# Side-chain swaps in a minibinder for a four-helix bundle protein

The target is a four-helix bundle protein from an unclassified Gemmatimonadota bacterium, possibly one domain of a longer chain. Its site is a helical surface of hydrophobic and charged side chains.

Target sequence: MVLRASAGSLLVHDIASSIATDVIGQVRTFGSSERFTLGDQLIRAAVSVPANIAEGCGRGTITDFRRFLLYARGSAQEVLSLLQVARRSRLGRREAIVALENRTALVLKMIVRLYDHPPPDR

Starting binder, 77 residues: HINYEVLPSDSPFVRANRGKTLEEVRAAGRERMSPRARAMLDRLSDFLGPDFPVESIGNVIVVLENNRPVFFVRVRD

Modelled complex:
Amino acid sequence: MVLRASAGSLLVHDIASSIATDVIGQVRTFGSSERFTLGDQLIRAAVSVPANIAEGCGRGTITDFRRFLLYARGSAQEVLSLLQVARRSRLGRREAIVALENRTALVLKMIVRLYDHPPPDR
Amino acid sequence: HINYEVLPSDSPFVRANRGKTLEEVRAAGRERMSPRARAMLDRLSDFLGPDFPVESIGNVIVVLENNRPVFFVRVRD
């Protein structure tokens, strides 16, 4: 049952999933010490973004949908923060990390728009 | 039954096009796009607003920020 599925919410979920996939790829390039500290934290945050969006889409009320969007936003903010630490620490490929920062900032904007304009119940 | 795919950053299409400016993307996008791709482009453009121009190269939607592509989405018929 997919109560809040729309073109917008599905696209945001898929963009967030793409970010998580690319984060995993970048973390593989970290040194062993950073991979199991910063890398693990970054991966967990990145995976949580699409997971929370998907959870919200399965909820029966706008209130629950919005609650999970706030969780997704929190996870996306953490991803952005940890990507900035990675960039300043010269971890990963610089161009790829910057691209992930830009995509994460876009996802944050998309989450806010979904929060303000939730899709109708199906 | 997903009608689109967010292209991976290491895909050949993304590598070939990620360095383009908005003007270069528009020049490359002279080819016709399907009605479904056009509809999705319009929805994303309205959704994202003017700071994130939304263009296409064929049936691949290109979202830009600061004159550089941020995302590529292939739309399937």

All structures and binding changes here are computed predictions, not experimental observations. Each step makes one or more swaps in the template, the best binder so far.

## Met40Leu + Phe71Tyr + Val73Tyr

Binder Met40 rests on target Leu11, which Val73 only grazes, while Phe71 meets target Ile15, Arg103 and Leu106. After these swaps, does predicted binding go down?

Yes, it goes down. The variant cannot be placed reliably on the target, so no contacts explain the loss, and no single swap can be blamed.

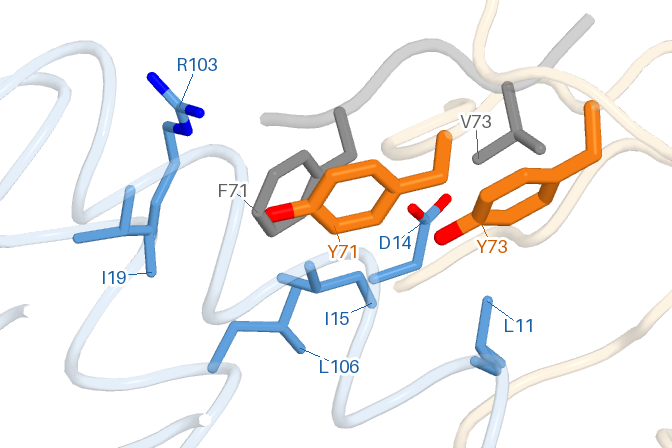
Phe71Tyr and Val73Tyr near target Leu11, Ile15 and Leu106, with old side chains gray, new ones orange and target residues blue. These views use one predicted model apiece and draw its polar contacts as dashes; a bond that most other predictions lack is treated as absent in the text.

## Phe71Trp

Phe71, on the binder's fourth strand, lies against target Ile15, Arg103 and Leu106. What is the expected outcome of Phe71Trp alone?

Probably diminished binding. Again the modelled complex is too uncertain to read, though the larger ring may fit poorly here.

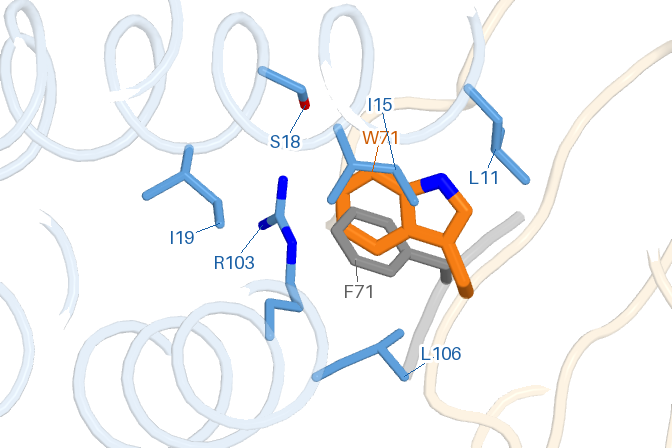
Phe71Trp beside target Ile15, Arg103 and Leu106.

## Glu65Arg

Glu65, on the binder's third strand, just brushes target Asn102. Does the Glu65Arg variant retain less predicted affinity than the template?

No, it holds far more and becomes the template. Arg65 hydrogen-bonds to target Asn102 and lies against it and Ala105. Binder Asn66 also bonds to that asparagine, and Phe52 and Val63 gain packing, while Tyr4, Val6 and Leu48 lose some. Arginine's reach and hydrogen-bond donors probably secure this edge of the interface.

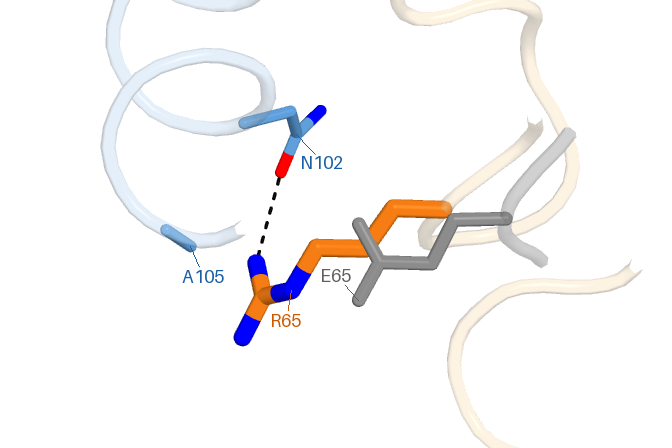
Glu65Arg with target Asn102 and Ala105.

## Tyr4Arg + Ser9His + Asp46Gln

Binder Tyr4 covers target Leu11 and hydrogen-bonds to its backbone and to Asp14. Binder Ser9 bonds to target Asp22, and Asp46 skims target Arg113. What do these swaps do to predicted affinity?

They lower it. Arg4 keeps touching target Leu11, forms a salt bridge with Asp14 and bonds to the backbone of target Ser9. His9 meets target Asp22 without a hydrogen bond, and Gln46 has no steady partner. The new bonds may not repay those lost, but the swaps' effects cannot be separated.

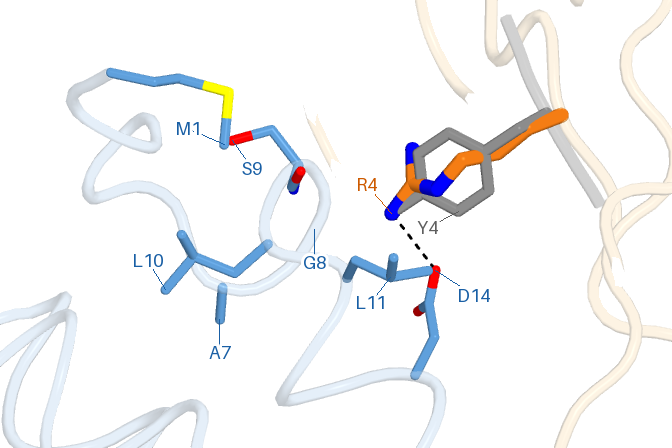
Tyr4Arg near target Ser9, Leu11 and Asp14.

## Val70Leu

Val70, on the binder's fourth strand, sits against target Asn102 and Arg103, with a backbone hydrogen bond to the latter. Is the Val70Leu variant predicted to bind more strongly or more weakly than the template?

Far more weakly. Leu70 trades target Arg103 for Leu106, while binder Phe52 and Val63 lose contacts. One extra carbon may be enough to wedge closely fitted surfaces apart.

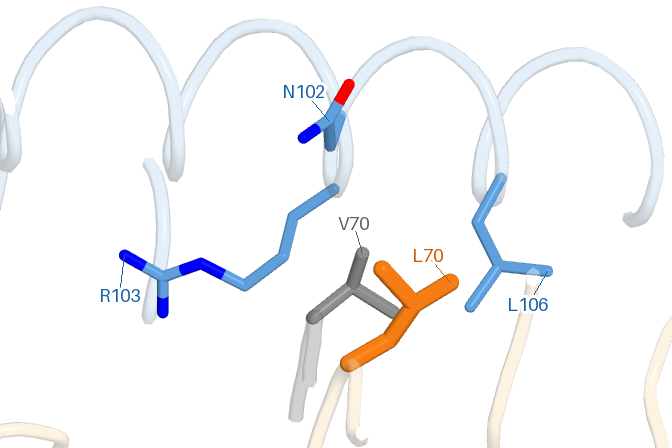
Val70Leu among target Asn102, Arg103 and Leu106.

## Ser9Tyr

Ser9, in a binder loop, hydrogen-bonds to target Asp22. True or false: would Ser9Tyr boost predicted affinity?

False; it stays about level. Tyr9 gives up the bond and lies on target Ala96 and Ala99, while binder Val70 loses packing against target Arg103. Gains and losses seem to cancel.

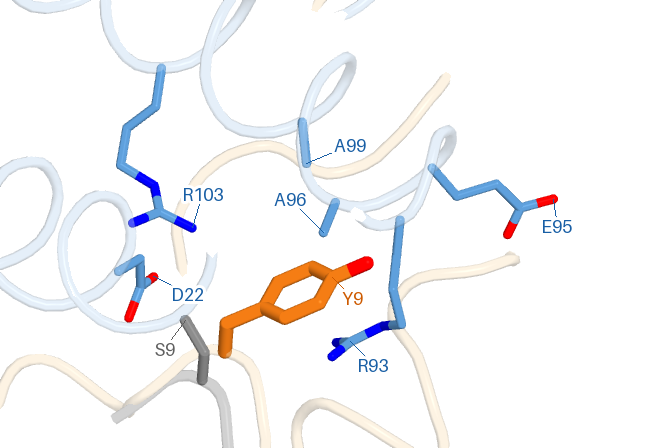
Ser9Tyr near target Asp22, Ala96 and Ala99.

## Leu44Phe

Leu44, in the binder's third helix, makes only glancing contact with target Leu11. After Leu44Phe, is binding predicted to fall?

Yes, it falls, although Phe44 presses against target Met1 and Leu11. The contacts do not explain the loss.

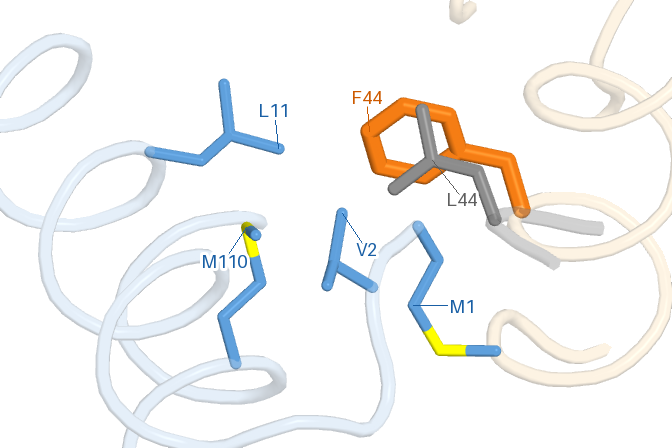
Leu44Phe with target Met1 and Leu11.

## Phe52Tyr

Phe52, in a binder loop, rests on target Ala105, Leu106 and Lys109. What binding outcome is expected of Phe52Tyr?

Probably weaker binding. Tyr52 hydrogen-bonds to the backbone of target Leu106 but leaves Ala105, and binder Val63 loses target Leu106. Accommodating the hydroxyl may cost more in packing than the bond returns.

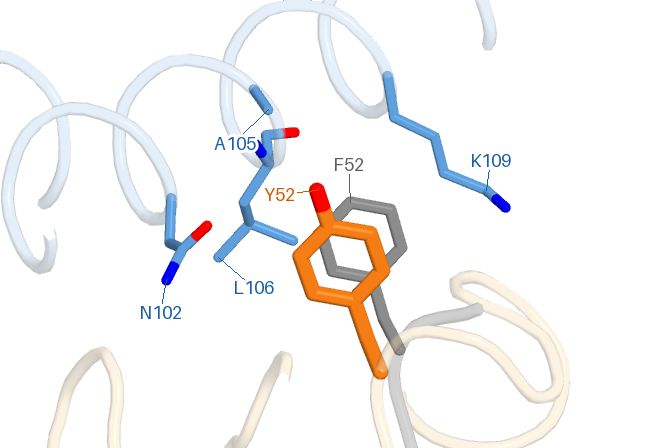
Phe52Tyr beside target Ala105, Leu106 and Lys109.

## Phe47Trp

Phe47, in the binder's third helix, touches target Val2, Leu3, Met110 and Arg113, with a backbone hydrogen bond to Arg113. Does Phe47Trp leave less modelled affinity than the template has?

No, about the same. Trp47 keeps target Met110 and Arg113, exchanges the other two for Gly8 and Val12, and loses the bond. This spot apparently has room for a larger ring but does not reward it.

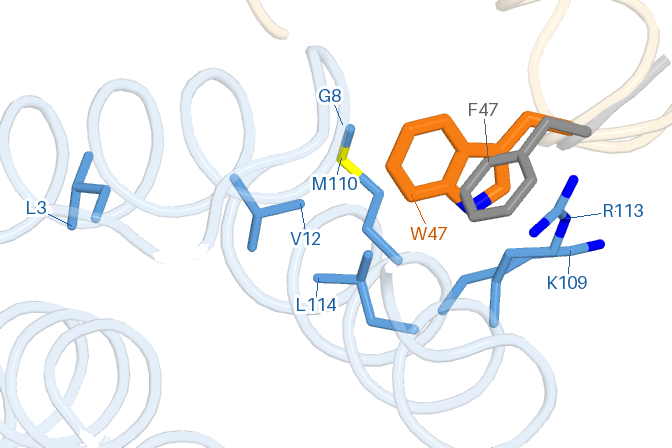
Phe47Trp among target Gly8, Val12, Met110 and Arg113.

## Arg43Tyr + Phe47Leu + Val73Ile

Binder Arg43 grazes target Met1, Phe47's partners include target Met110 and Arg113, and Val73 has no steady contact. What does this trio do to computed affinity?

Nothing meaningful. Tyr43 meets target Gly8 and bonds to its backbone, Leu47 keeps target Met110 and Arg113 but loses Val2 and Leu3, and Ile73 brushes target Leu11. These positions may be tolerant, or their effects may offset one another.

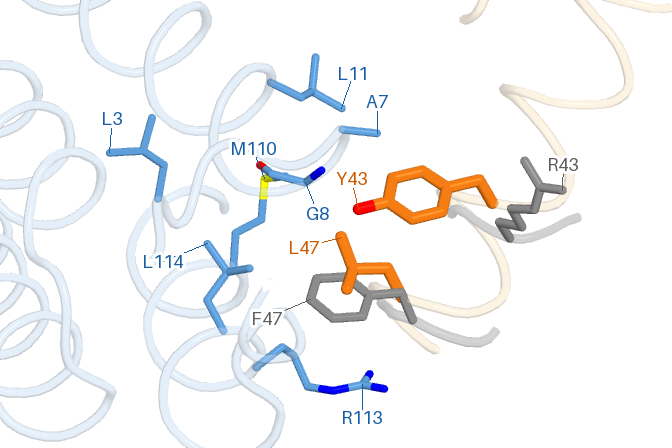
Phe47Leu and Arg43Tyr near target Gly8, Met110 and Arg113.

## Phe47Arg + Phe52Asp + Phe71Trp

Together, these binder phenylalanines cover a largely hydrophobic patch including target Ile15, Leu106 and Met110. Is the triple variant a stronger or weaker binder in the predictions?

Far weaker. Arg47 sits against the like charge of target Arg113, Asp52 forms a salt bridge with target Lys109, and Trp71 adds contacts with target Arg103 and Val107. Binder Arg65 loses its bond to target Asn102. Repulsion and lost aromatic packing plausibly contribute, though no swap is isolated.

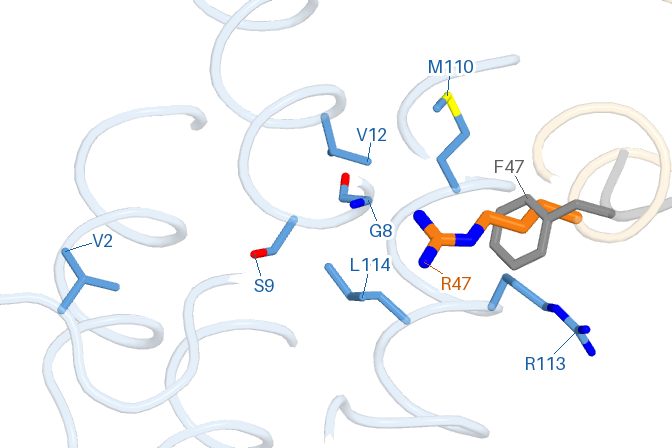
Phe47Arg beside target Met110, Arg113 and Leu114.

## Phe71Glu

In the template, binder Phe71 leans on target Ile15 and Leu106. Is it true or false that Phe71Glu raises predicted affinity?

True, it goes up, and this variant becomes the template. Glu71 keeps both contacts and adds a salt bridge with target Arg103, while binder Tyr4 and Val6 gain contacts. Glutamate probably suits this spot because its carbons can pack while its tip pairs with arginine.

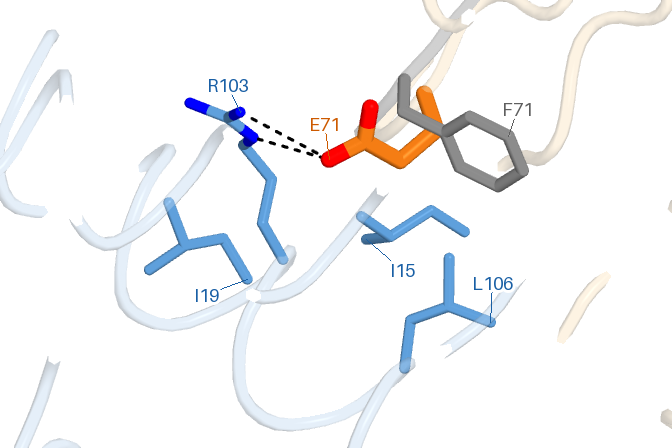
Phe71Glu with target Ile15, Arg103 and Leu106.

## Arg43Tyr

Arg43, in the binder's third helix, now has no lasting target contact. After Arg43Tyr alone, does modelled binding drop?

No, it stays about level. Tyr43 reaches target Gly8, which has no side chain and probably offers too little surface to matter.

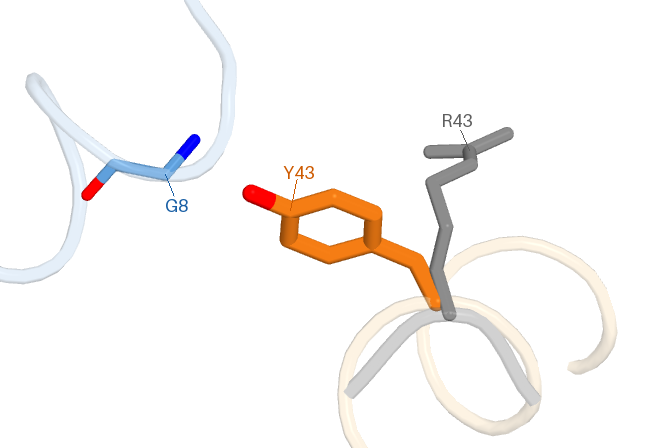
Arg43Tyr next to target Gly8.

## Leu48Glu

Leu48, in the same binder helix, nestles against target Leu106. What is the expected effect of Leu48Glu?

Probably greatly diminished binding. Glu48 makes a backbone hydrogen bond with target Lys109, but both it and binder Val70 lose target Leu106. A carboxylate is likely costly on this hydrophobic patch, where it would have to shed water.

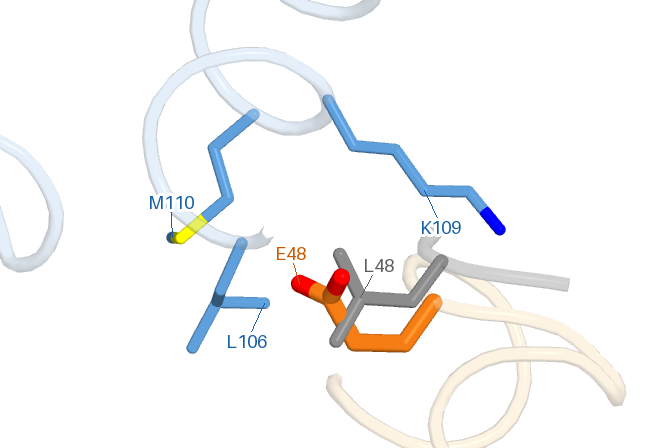
Leu48Glu near target Leu106, Lys109 and Met110.

## Val6Lys

Val6, on the binder's first strand, contacts target Asp14 and Ile15. Does the Val6Lys variant retain less computed affinity than the template?

Yes, far less. Lys6 keeps those contacts and adds target Ser18, but approaches the positive Arg103. Binder Tyr4 loses two hydrogen bonds, and Leu44 loses target Leu11. Repulsion and extra length probably unsettle this region.

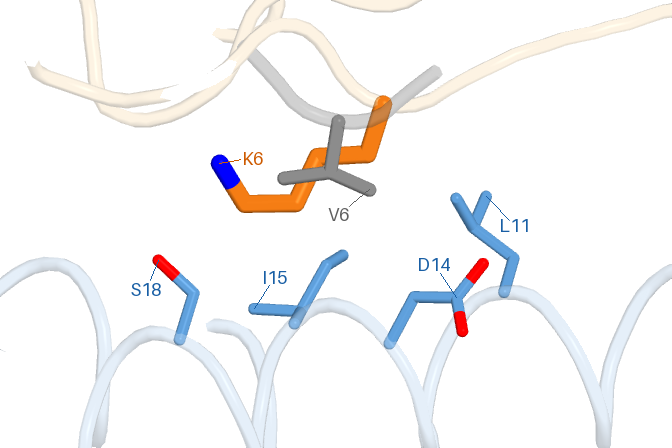
Val6Lys with target Asp14, Ile15 and Ser18.

## Ile2Lys + Ser9Trp + Val63Ile

In the binder's loops, Ile2 has no steady partner and Ser9 bonds to target Asp22; on its third strand, Val63 touches target Leu106. What do these swaps do to predicted affinity?

They raise it, and all three enter the template. Lys2 lies along target Leu10 and forms a salt bridge with Asp14. Trp9 trades target Asp22 for Ala99 and Arg103, and Ile63 stays on target Leu106. Binder Glu71 loses packing against target Arg103 but keeps the salt bridge. The new charge pair and broad ring may both help, but no swap can be credited alone.

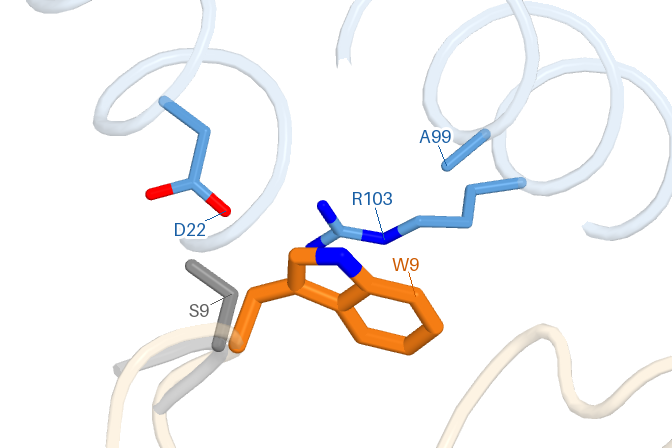
Ser9Trp near target Asp22, Ala99 and Arg103.

## Phe47Glu

Binder Phe47 now covers target Met110, Arg113 and Leu114, with its backbone bond to Arg113. Is the Phe47Glu variant predicted to be a stronger or weaker binder than the template?

Neither; it is about on par. Glu47 touches only target Arg113, while binder Lys2 gains a bond to the target backbone and Tyr4 loses one. The ring appears dispensable.

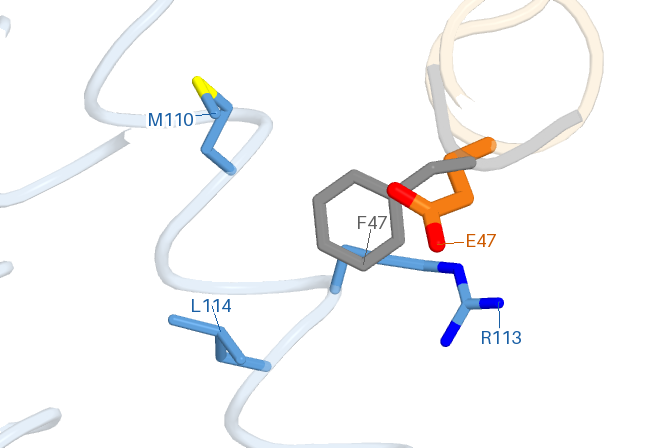
Phe47Glu beside target Met110, Arg113 and Leu114.

## Phe47Ile

The template still has Phe47 against target Met110, Arg113 and Leu114. True or false: would Phe47Ile boost modelled affinity?

False; it holds about steady. Ile47 keeps only the packing against target Arg113, again suggesting that the ring's wider contacts add little.

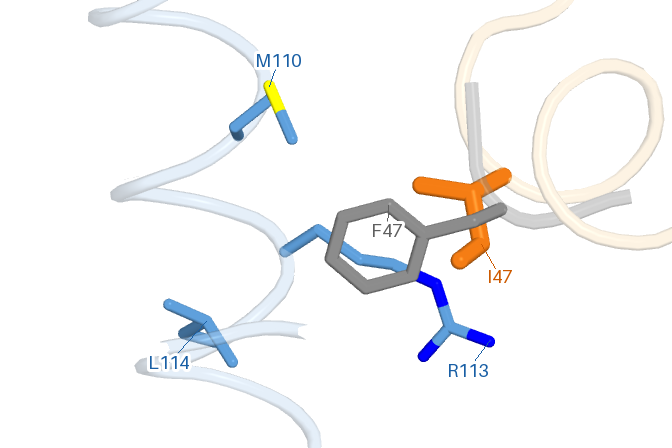
Phe47Ile with target Met110, Arg113 and Leu114.

## What does this target want from a binder?

The best design carries Ile2Lys + Ser9Trp + Val63Ile + Glu65Arg + Phe71Glu. Its interface is modelled with confidence, and it is predicted to bind far better than the start.

Its sequence: HKNYEVLPWDSPFVRANRGKTLEEVRAAGRERMSPRARAMLDRLSDFLGPDFPVESIGNVIVILRNNRPVEFVRVRD

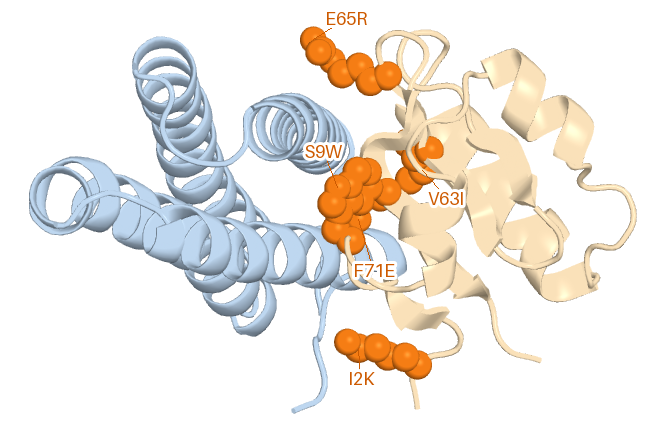
The whole final complex, with the target pale blue, the binder pale orange and side chains that differ from the start as orange spheres.

The predictions favor a closely fitted hydrophobic centre, with binder Leu48, Phe52 and Val70 around target Leu106, Val6 on target Ile15, and Leu44 on target Leu11. They disfavor glutamate at binder position 48, lysine at 6, a hydroxyl on the ring at 52, and extra bulk at 44, 70 or 71.

Around that centre, they favor polar side chains that reach a partner, most clearly Arg65 for target Asn102 and Glu71 for target Arg103. Lys2, Trp9 and Ile63 are supported only as a group, and the hydrogen-bonding Tyr4 looks worth keeping, though it is never varied alone.

Binder positions 43 and 47 appear permissive, although a positive charge at 47, facing target Arg113, remains suspect. Overall, the predictions favor preserving the central fit and pairing the surrounding polar groups over simply adding contacts.